# Fitting a nanobody to an AB hydrolase-1 domain protein from Mesotoga

How can a binder cover a surface where nonpolar side chains, lysines and exposed backbone lie side by side? Burying nonpolar surface is generally favorable, but charges and backbone groups that lose their water need new partners. This was the problem posed by a patch of strands, loops and helix on an AB hydrolase-1 domain-containing protein from an unclassified Mesotoga. The binder was a 126-residue nanobody.

All structures and binding effects described here were computed, and none were measured.

Target sequence (possibly one domain of the protein): MKNSVLAVIALLSTSLFAQDVPELYSAPVKKVQVGEIEMAYKVFGKGSPLLMIAGYGSPLESWDPYVVSALSKEFTVIVFDNRGIGRSTTSNATPSIELFAKGAADLVRTIGFEKVSVMG

Starting nanobody: QVQLVESGGGLVQAGGSLRLSCAASGRTSSIYGMGWFRQAPGKEREIVGAIRWEKGSTYYADSVRGRVTISRDYAQNTVYLQMNSLKPEDTAVYYCAAETIYTNLERTGEENFDYWGQGTQVTVSS

Computed backbone of the complex, before any changes:
């Protein structure tokens, strides 16, 4: 790429980031006790609650920020670090899909949502 | 989940000052921001101002700019509204509100706040 084209792209990109930081990155992390562990999460957007469950081992920042931003226009998005991931702690409990699913369900209830839609 | 209790309302003469308090309890760790709203008789509820809970940055409506200050005691989960140079048109029920759903947008509408107090009456006499 030519230097002048790179400079224009860089200037536009810098301006966009400075003025329009995705909520996935700009929302402060919150932490809450869920059973024996402390879970990290973010809640943003407007609409029906939507719990986004990332792939195993993936922290909440692993989502595409533009996909999350689009969803946050129609949903109140809940993203989180599952047990042992990112800013969430873990316990001596044996890992299992059931344990992680229970953790996600318990998080939702603990932070004040009774019913949520789920995507993975 | 989050409970909000306002206090400090009452009768005050025009030109006077009043300080409102709002104590938050329950799941206060989930709070991203706090705001003050007011509703005068026969009018829609309107924002007075708001504060980002962790950073402490503030927003004020133009109608009160320069006459109010919002502050917080982070350790006591309490937000304050200091009102100076009060006018009869400031007579209203004042509501404390909390935001537990984050937004980048300016906090100008009540739809951004998901928990509300019962309100405290402020009456400014001439």
């Amino acid at each position: 790429m030519k230097n002048s084209v790179l400079a224009v792209i860089a200037l536009l990109s810098t301006s966009l980031f400075a003025q329009d930081v995705p909520e996935l990155y700009s929302a402060p992390v919150k932490k809450v006790q869920v059973g024996e562990i402390e879970m990290a999460y973010k809640v943003f957007g407007k609409g029906s609650p939507l719990l986004m469950i990332a792939g195993y081992g993936s922290p909440l920042e692993s989502w595409d920020p533009y996909v999350v931003s689009a969803l946050s226009k129609e949903f109140t998005v809940i993203v989180f670090d599952n047990r042992g991931i990112g800013r969430s702690t873990t316990s001596n409990a044996t890992p299992s899909i059931e344990l992680f699913a229970k953790g996600a369900a318990d998080l939702v209830r603990t932070i004040g949502f009774e019913k949520v839609s789920v995507m993975g | 989940q989050v409970q909000l209790v306002e206090s400090g309302g009452g009768l005050v003469q025009a030109g006077g000052s009043l300080r409102l308090s709002c104590a938050a309890s329950g799941r206060t760790s989930s709070i991203y921001g706090m705001g003050w709203f007011r509703q005068a008789p026969g009018k829609e509820r309107e924002i007075v101002g708001a504060i980002r809970w962790e950073k402490g940055s503030t927003y004020y409506a133009d109608s009160v700019r320069g006459r109010v200050t919002i502050s917080r005691d982070y350790a006591q989960n309490t937000v304050y509204l200091q009102m100076n140079s009060l006018k009869p048109e400031d007579t209203a029920v004042y509501y404390c509100a909390a935001e537990t759903i984050y937004t980048n947008l300016e906090r100008t509408g009540e739809e951004n706040f998901d928990y509300w107090g019962q309100g405290t009456q402020v009456t400014v006499s001439s």

Residues are numbered sequentially along each chain, without an antibody numbering scheme. Every replacement was made in the binder, and each step was compared with the baseline, the best design up to that point.

## Step 1: R52D

Binder R52, in CDR2, had no steady contact with the target. Replacing it with aspartate seemed to help predicted binding, and the variant became the baseline.

D52 made no steady contact either. Elsewhere, binder Y32 gained packing against target V43 and binder E54 against target P28, while binder N104 lost hydrogen bonds to target V21 and S26. The benefit may have been indirect, through loop positioning or a charge better suited to a lysine-bearing surface.

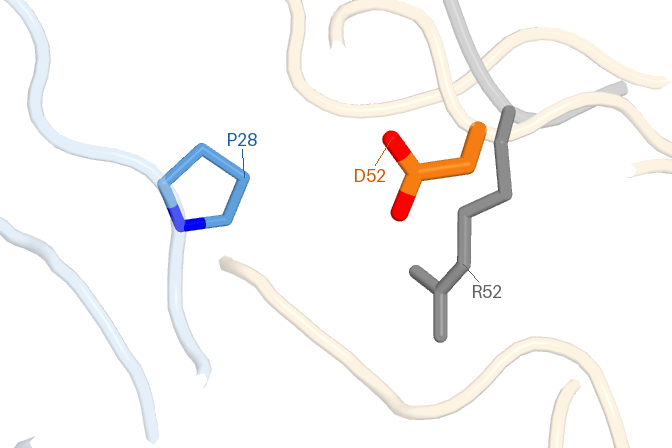
R52D near target P28, with the old side chain in gray, the new one in orange and the target in blue. Here and below, any dashes link polar atoms that lie close in one sampled model; the discussion ignores those that don't recur across predictions.

## Step 2: Y102T

Binder Y102, in CDR3, rested against target S26, A27, P28 and F44 and shared a backbone-to-backbone hydrogen bond with target V43. Against the baseline, the threonine variant lost heavily on predicted affinity and was dropped.

It had no reliable modelled pose. Threonine retains the backbone groups but cannot cover the same area as a ring, so lost packing was a likely cause.

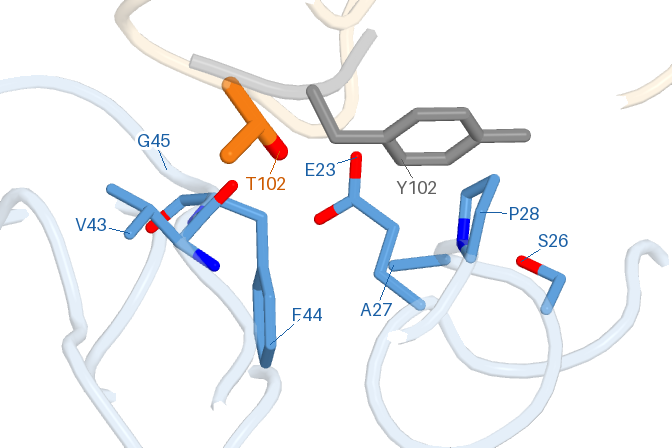
Y102T laid onto the baseline pose, with target residues including S26, A27, P28, V43 and F44.

## Step 3: I31N and D52N

The backbone of binder I31, in CDR1, hydrogen-bonded to target K30, while binder D52 had no steady partner. Together, the two asparagines sharply weakened predicted affinity, and neither was kept.

The complex could not be modelled with confidence. Losing the isoleucine may have unsettled CDR1, or the charge at position 52 may have mattered, but the effects could not be separated.

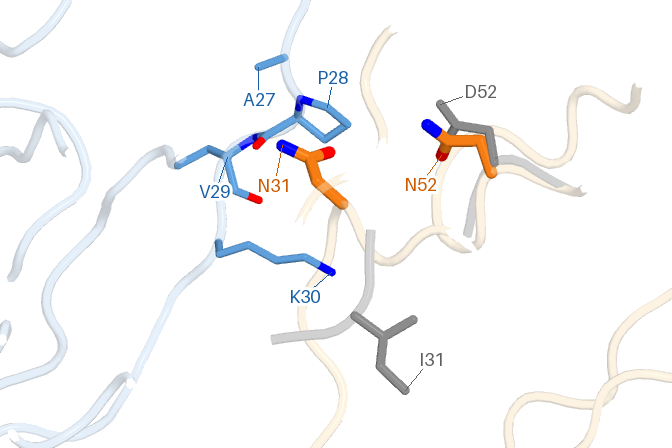
I31N and D52N laid onto the baseline pose, beside target A27, P28, V29 and K30.

## Step 4: Y32E and R107K

Binder Y32, in CDR1, lay against target P28, K30 and V43 and hydrogen-bonded to the backbone of P28 and V43. Binder R107, in CDR3, formed a salt bridge with target D20. The variant's predicted affinity decreased greatly, and the baseline stood.

No dependable pose emerged. Lysine preserved the charge at 107, whereas glutamate put a charge where a ring had met nonpolar groups. That made Y32E the likelier cause, though it was not tested alone.

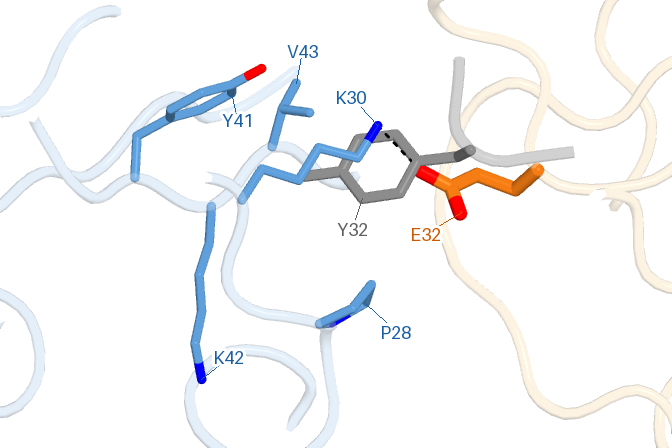
Y32E beside target P28, K30, Y41, K42 and V43.

## Step 5: S29F and Y32N

Binder S29, in CDR1, hydrogen-bonded through its backbone to target K30, and binder Y32 contacted target P28, K30 and V43. This pair of replacements seemed to hurt predicted binding badly and was discarded.

The variant's placement on the target was uncertain. Added bulk at 29 or the missing ring at 32 could have been responsible.

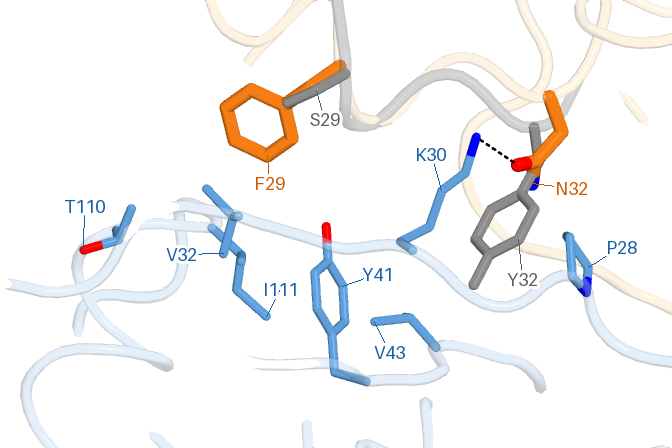
S29F and Y32N among target residues including P28, K30, V43 and I111.

## Step 6: Y32N

Here only binder Y32 was replaced, the residue supplying both packing and hydrogen bonds around target P28 and V43. The asparagine variant fell far behind the baseline on predicted affinity and was rejected.

Again there was no trustworthy pose. Asparagine can form hydrogen bonds but probably lacked tyrosine's reach and surface. This replacement alone was enough to account for the loss in step 5, leaving the effect of S29F unknown.

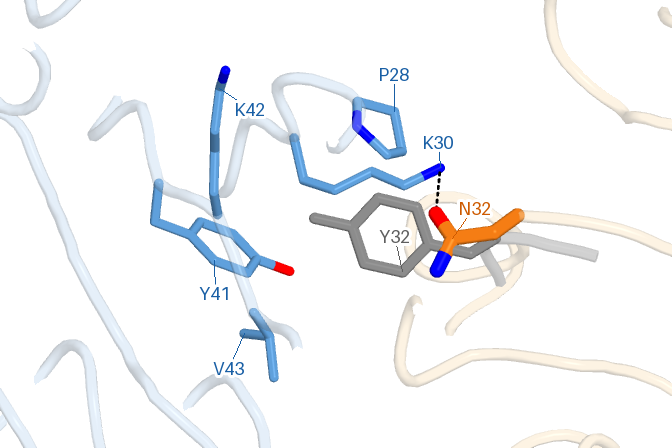
Y32N beside target P28, K30, Y41, K42 and V43.

## Step 7: E54R

Binder E54, in CDR2, touched target P28 and formed a salt bridge with target K30. Arginine here weakened predicted affinity severely, so glutamate stayed.

The model found no convincing arrangement. Reversing the charge presumably turned attraction to the lysine into repulsion.

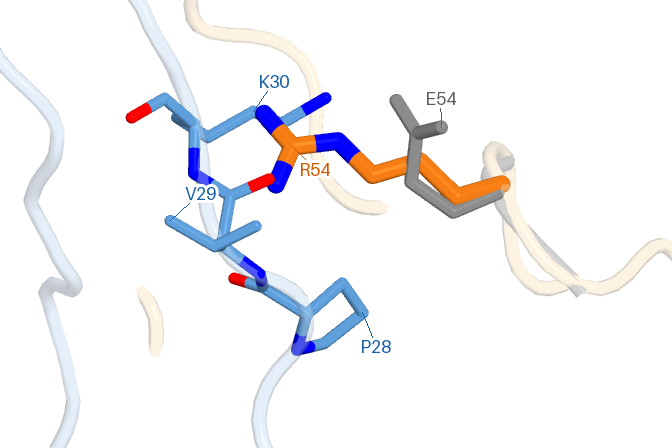
E54R laid onto the baseline pose, near target P28, V29 and K30.

## Step 8: T108A

Binder T108, in CDR3, had no lasting contact with the target. The alanine variant's predicted affinity increased, and it became the baseline.

A108 also lacked a steady partner, so the contacts did not explain the gain. An effect on loop shape was one possibility.

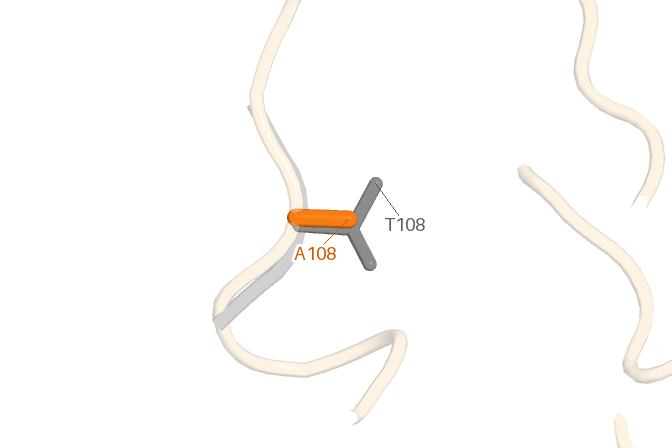
T108A, with no target residue close enough to be drawn.

## Step 9: S30E and Y102M

Binder S30, in CDR1, only grazed target K30, Y41 and I111. Binder Y102 lay against target S26, A27 and P28 and paired its backbone with target V43. The double replacement seemed very harmful to predicted binding and was not carried forward.

No pose could be assigned with confidence. Flexible methionine may have been a poor substitute for a flat ring, or glutamate may have been unwelcome beside target I111.

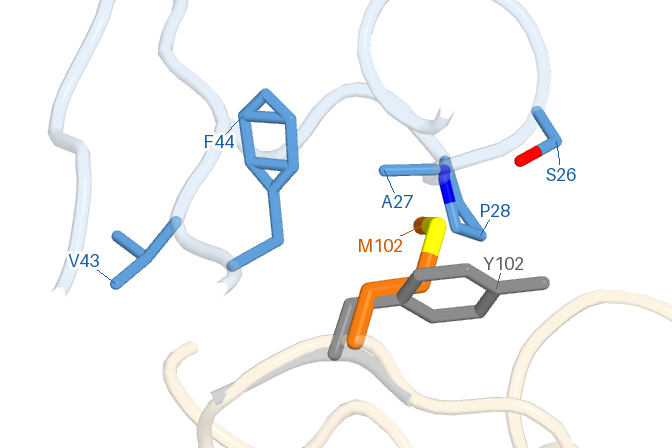
Y102M laid onto the baseline pose, with target S26, A27, P28, V43 and F44.

## Step 10: Y32N

Y32N was tried on the baseline that now carried A108, where binder Y32 still contacted target P28, K30 and V43. The variant lost by a wide margin on predicted affinity and was set aside.

As in step 6, it lacked a reliable pose. The change in CDR3 had apparently not made the tyrosine dispensable.

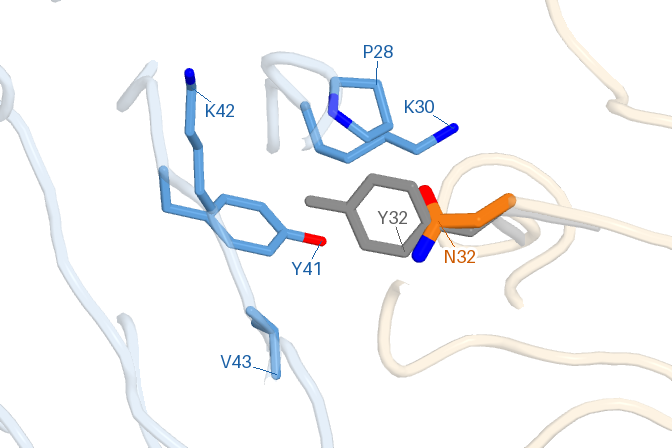
Y32N in the A108 background, beside target P28, K30, Y41, K42 and V43.

## Step 11: T100I and I101V

In CDR3, binder T100 brushed target V43, while binder I101 sat against target V43, F44 and T76. The two replacements improved predicted affinity, and both entered the baseline.

I100 packed against target G112 and F113, and the smaller V101 kept all three of its predecessor's partners. Binder S30 also settled against target I111, although binder Y102 lost target S26 and binder R107 lost its salt bridge with target D20. Wider nonpolar contact plausibly outweighed those losses, but neither replacement could be credited individually.

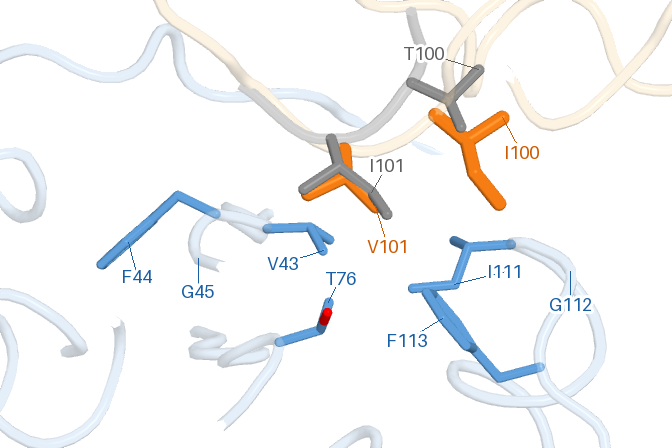
T100I and I101V with target residues including V43, F44, T76, G112 and F113.

## Step 12: Y32F

This replacement removed only the hydroxyl of binder Y32, which had hydrogen-bonded to the backbone of target P28 and V43. Predicted affinity decreased, and tyrosine was retained.

F32 still packed against target P28, K30 and V43 and added Y41, but both hydrogen bonds disappeared, as did binder E54's packing against target K30. The loss was milder than with asparagine, suggesting that the ring held the pose while the hydroxyl strengthened it by satisfying the target's backbone.

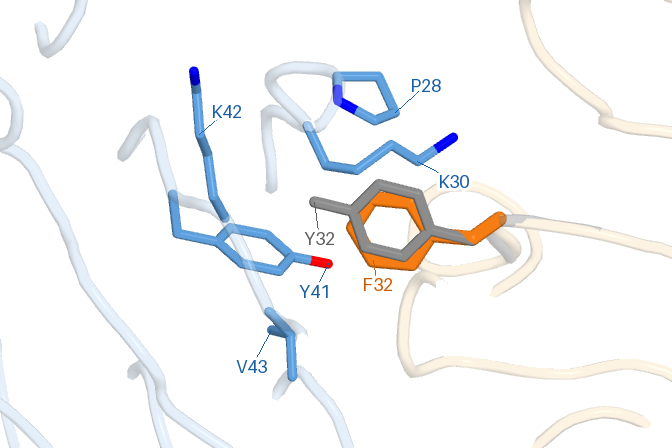
Y32F beside target P28, K30, Y41, K42 and V43.

## Step 13: S30I and N112D

Binder S30 now rested against target I111, while binder N112, in CDR3, had no steady partner. The pair seemed to help predicted binding, and the variant became the baseline.

I30 offered target I111 a larger nonpolar surface, and D112 formed a salt bridge with target K46. A hydrogen bond to the backbone of target R109 also passed from binder R27 to binder Q1. Both replacements suited their neighbors, and either could have supplied the gain.

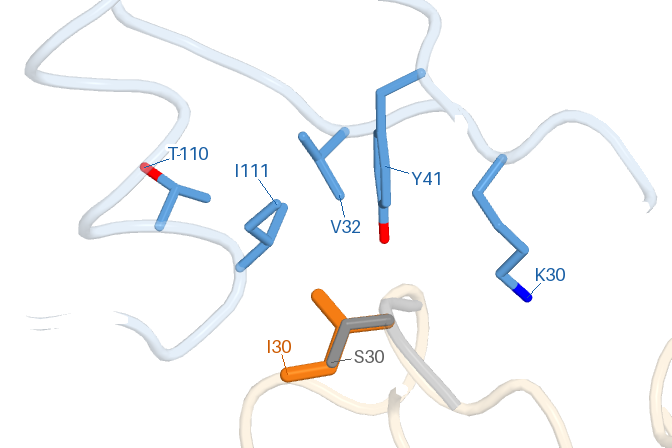
S30I among target K30, V32, Y41, T110 and I111.

## Step 14: Y102V

Binder Y102 covered target A27 and P28 and kept its backbone hydrogen bond with target V43. Against the baseline, the valine variant lost heavily on predicted affinity and was dropped.

Its pose was unresolved. Polar threonine and nonpolar valine had now fared similarly, suggesting that a short, branched side chain could not stand in for the ring, whatever its polarity.

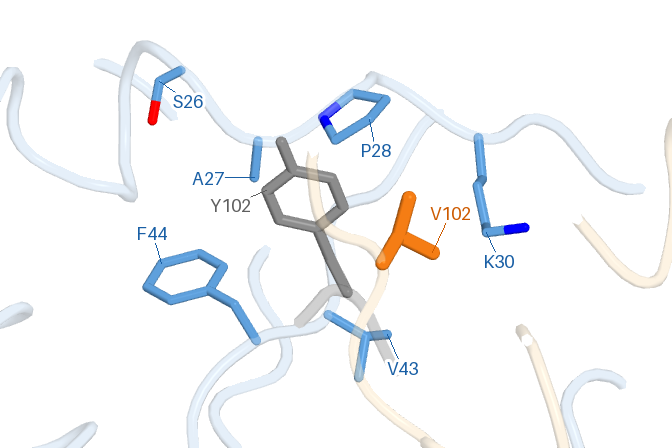
Y102V with target residues including A27, P28, V43 and F44.

## Step 15: I30Y and D112Y

Binder I30 leaned on target I111, and binder D112 paired with target K46. The two tyrosines greatly weakened predicted affinity, leaving the baseline unchanged.

No credible pose was obtained. A ring may have crowded position 30, and tyrosine at 112 could not form the salt bridge, but their shares of the loss were unknown.

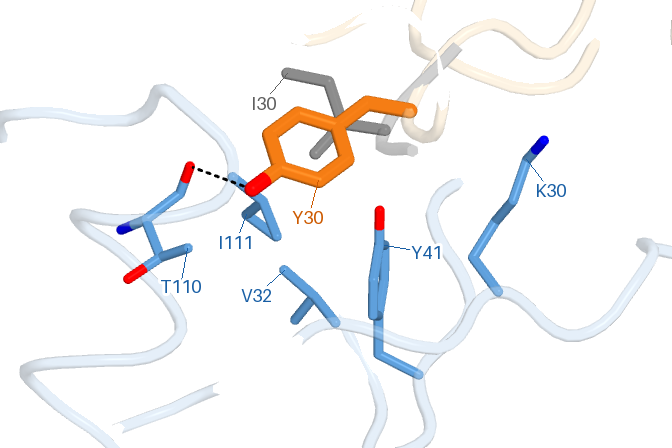
I30Y among target K30, V32, Y41, T110 and I111.

## Step 16: R27H

Binder R27, in CDR1, packed against target T110 and hydrogen-bonded to its backbone. The histidine variant's predicted affinity was roughly maintained, and the baseline kept arginine.

H27 reproduced both interactions, so arginine's length and full positive charge appeared unnecessary here.

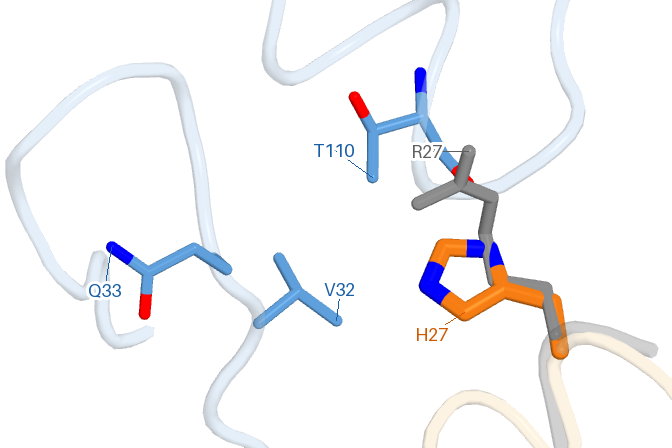
R27H near target V32, Q33 and T110.

## Step 17: S29D and D112R

Binder S29 made a backbone hydrogen bond to target K30, and binder D112 formed a salt bridge with target K46. These replacements seemed to hurt predicted binding considerably and were not kept.

D29 lost the hydrogen bond and only skimmed target K30, K31, V32 and Y41. R112 traded the salt bridge for a hydrogen bond to the backbone of target G45, and binder R27 stopped packing against target T110. A displaced CDR1, a positive charge near target K46, or both could explain the result.

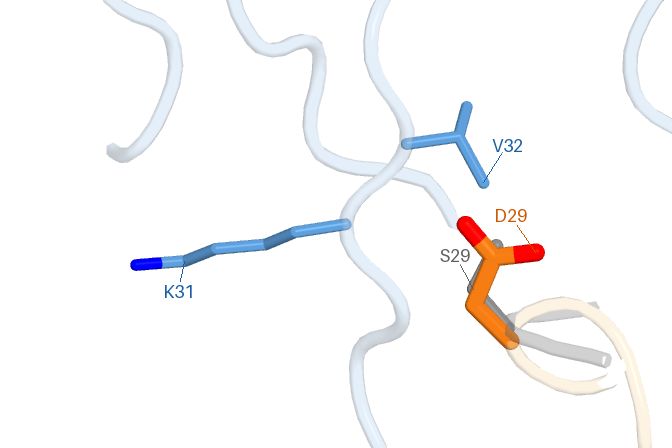
S29D beside target K31 and V32.

## The resulting design

The best design came from step 13 and carried S30I, R52D, T100I, I101V, T108A and N112D. It was predicted to bind far better than the starting nanobody, with a confidently modelled interface.

Final nanobody: QVQLVESGGGLVQAGGSLRLSCAASGRTSIIYGMGWFRQAPGKEREIVGAIDWEKGSTYYADSVRGRVTISRDYAQNTVYLQMNSLKPEDTAVYYCAAEIVYTNLERAGEEDFDYWGQGTQVTVSS

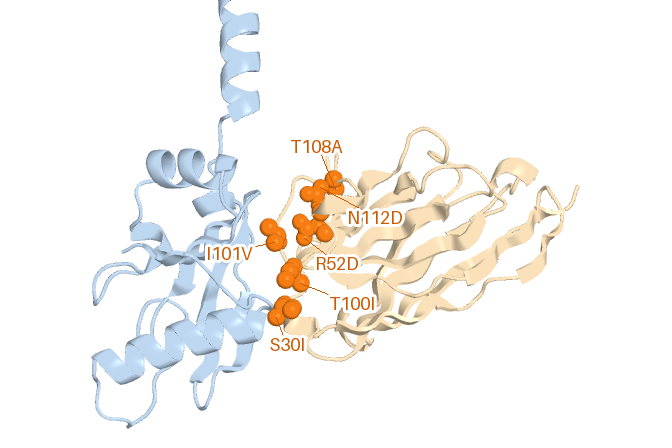
The final complex, with the target in pale blue, the binder in pale orange and side chains that differ from the start as orange spheres.

## What this target wants from a binder

The predictions favored two binder tyrosines at the heart of the interface. Y32 supplied a ring against target P28, K30 and V43, plus hydrogen bonds to the backbone. Y102 covered target A27 and P28 while pairing its own backbone with target V43.

Around them, the favored design had aliphatic side chains: binder I30 against target I111, I100 against target G112 and F113, and V101 against target V43, F44 and T76. Acids met the lysines, with binder E54 at target K30 and binder E111 and D112 at target K46. The evidence for positions 30, 100, 101 and 112 came only from paired replacements. Binder S29 and I31 contributed backbone hydrogen bonds to target K30, position 27 accepted arginine or histidine, and D52 and A108 were favored without steady target contact.

The predictions argued most clearly against shrinking either tyrosine, removing the hydroxyl at binder position 32, or putting a positive charge at binder position 54. More tentatively, they discouraged disturbing the CDR1 backbone contacts or giving up the acid at binder position 112.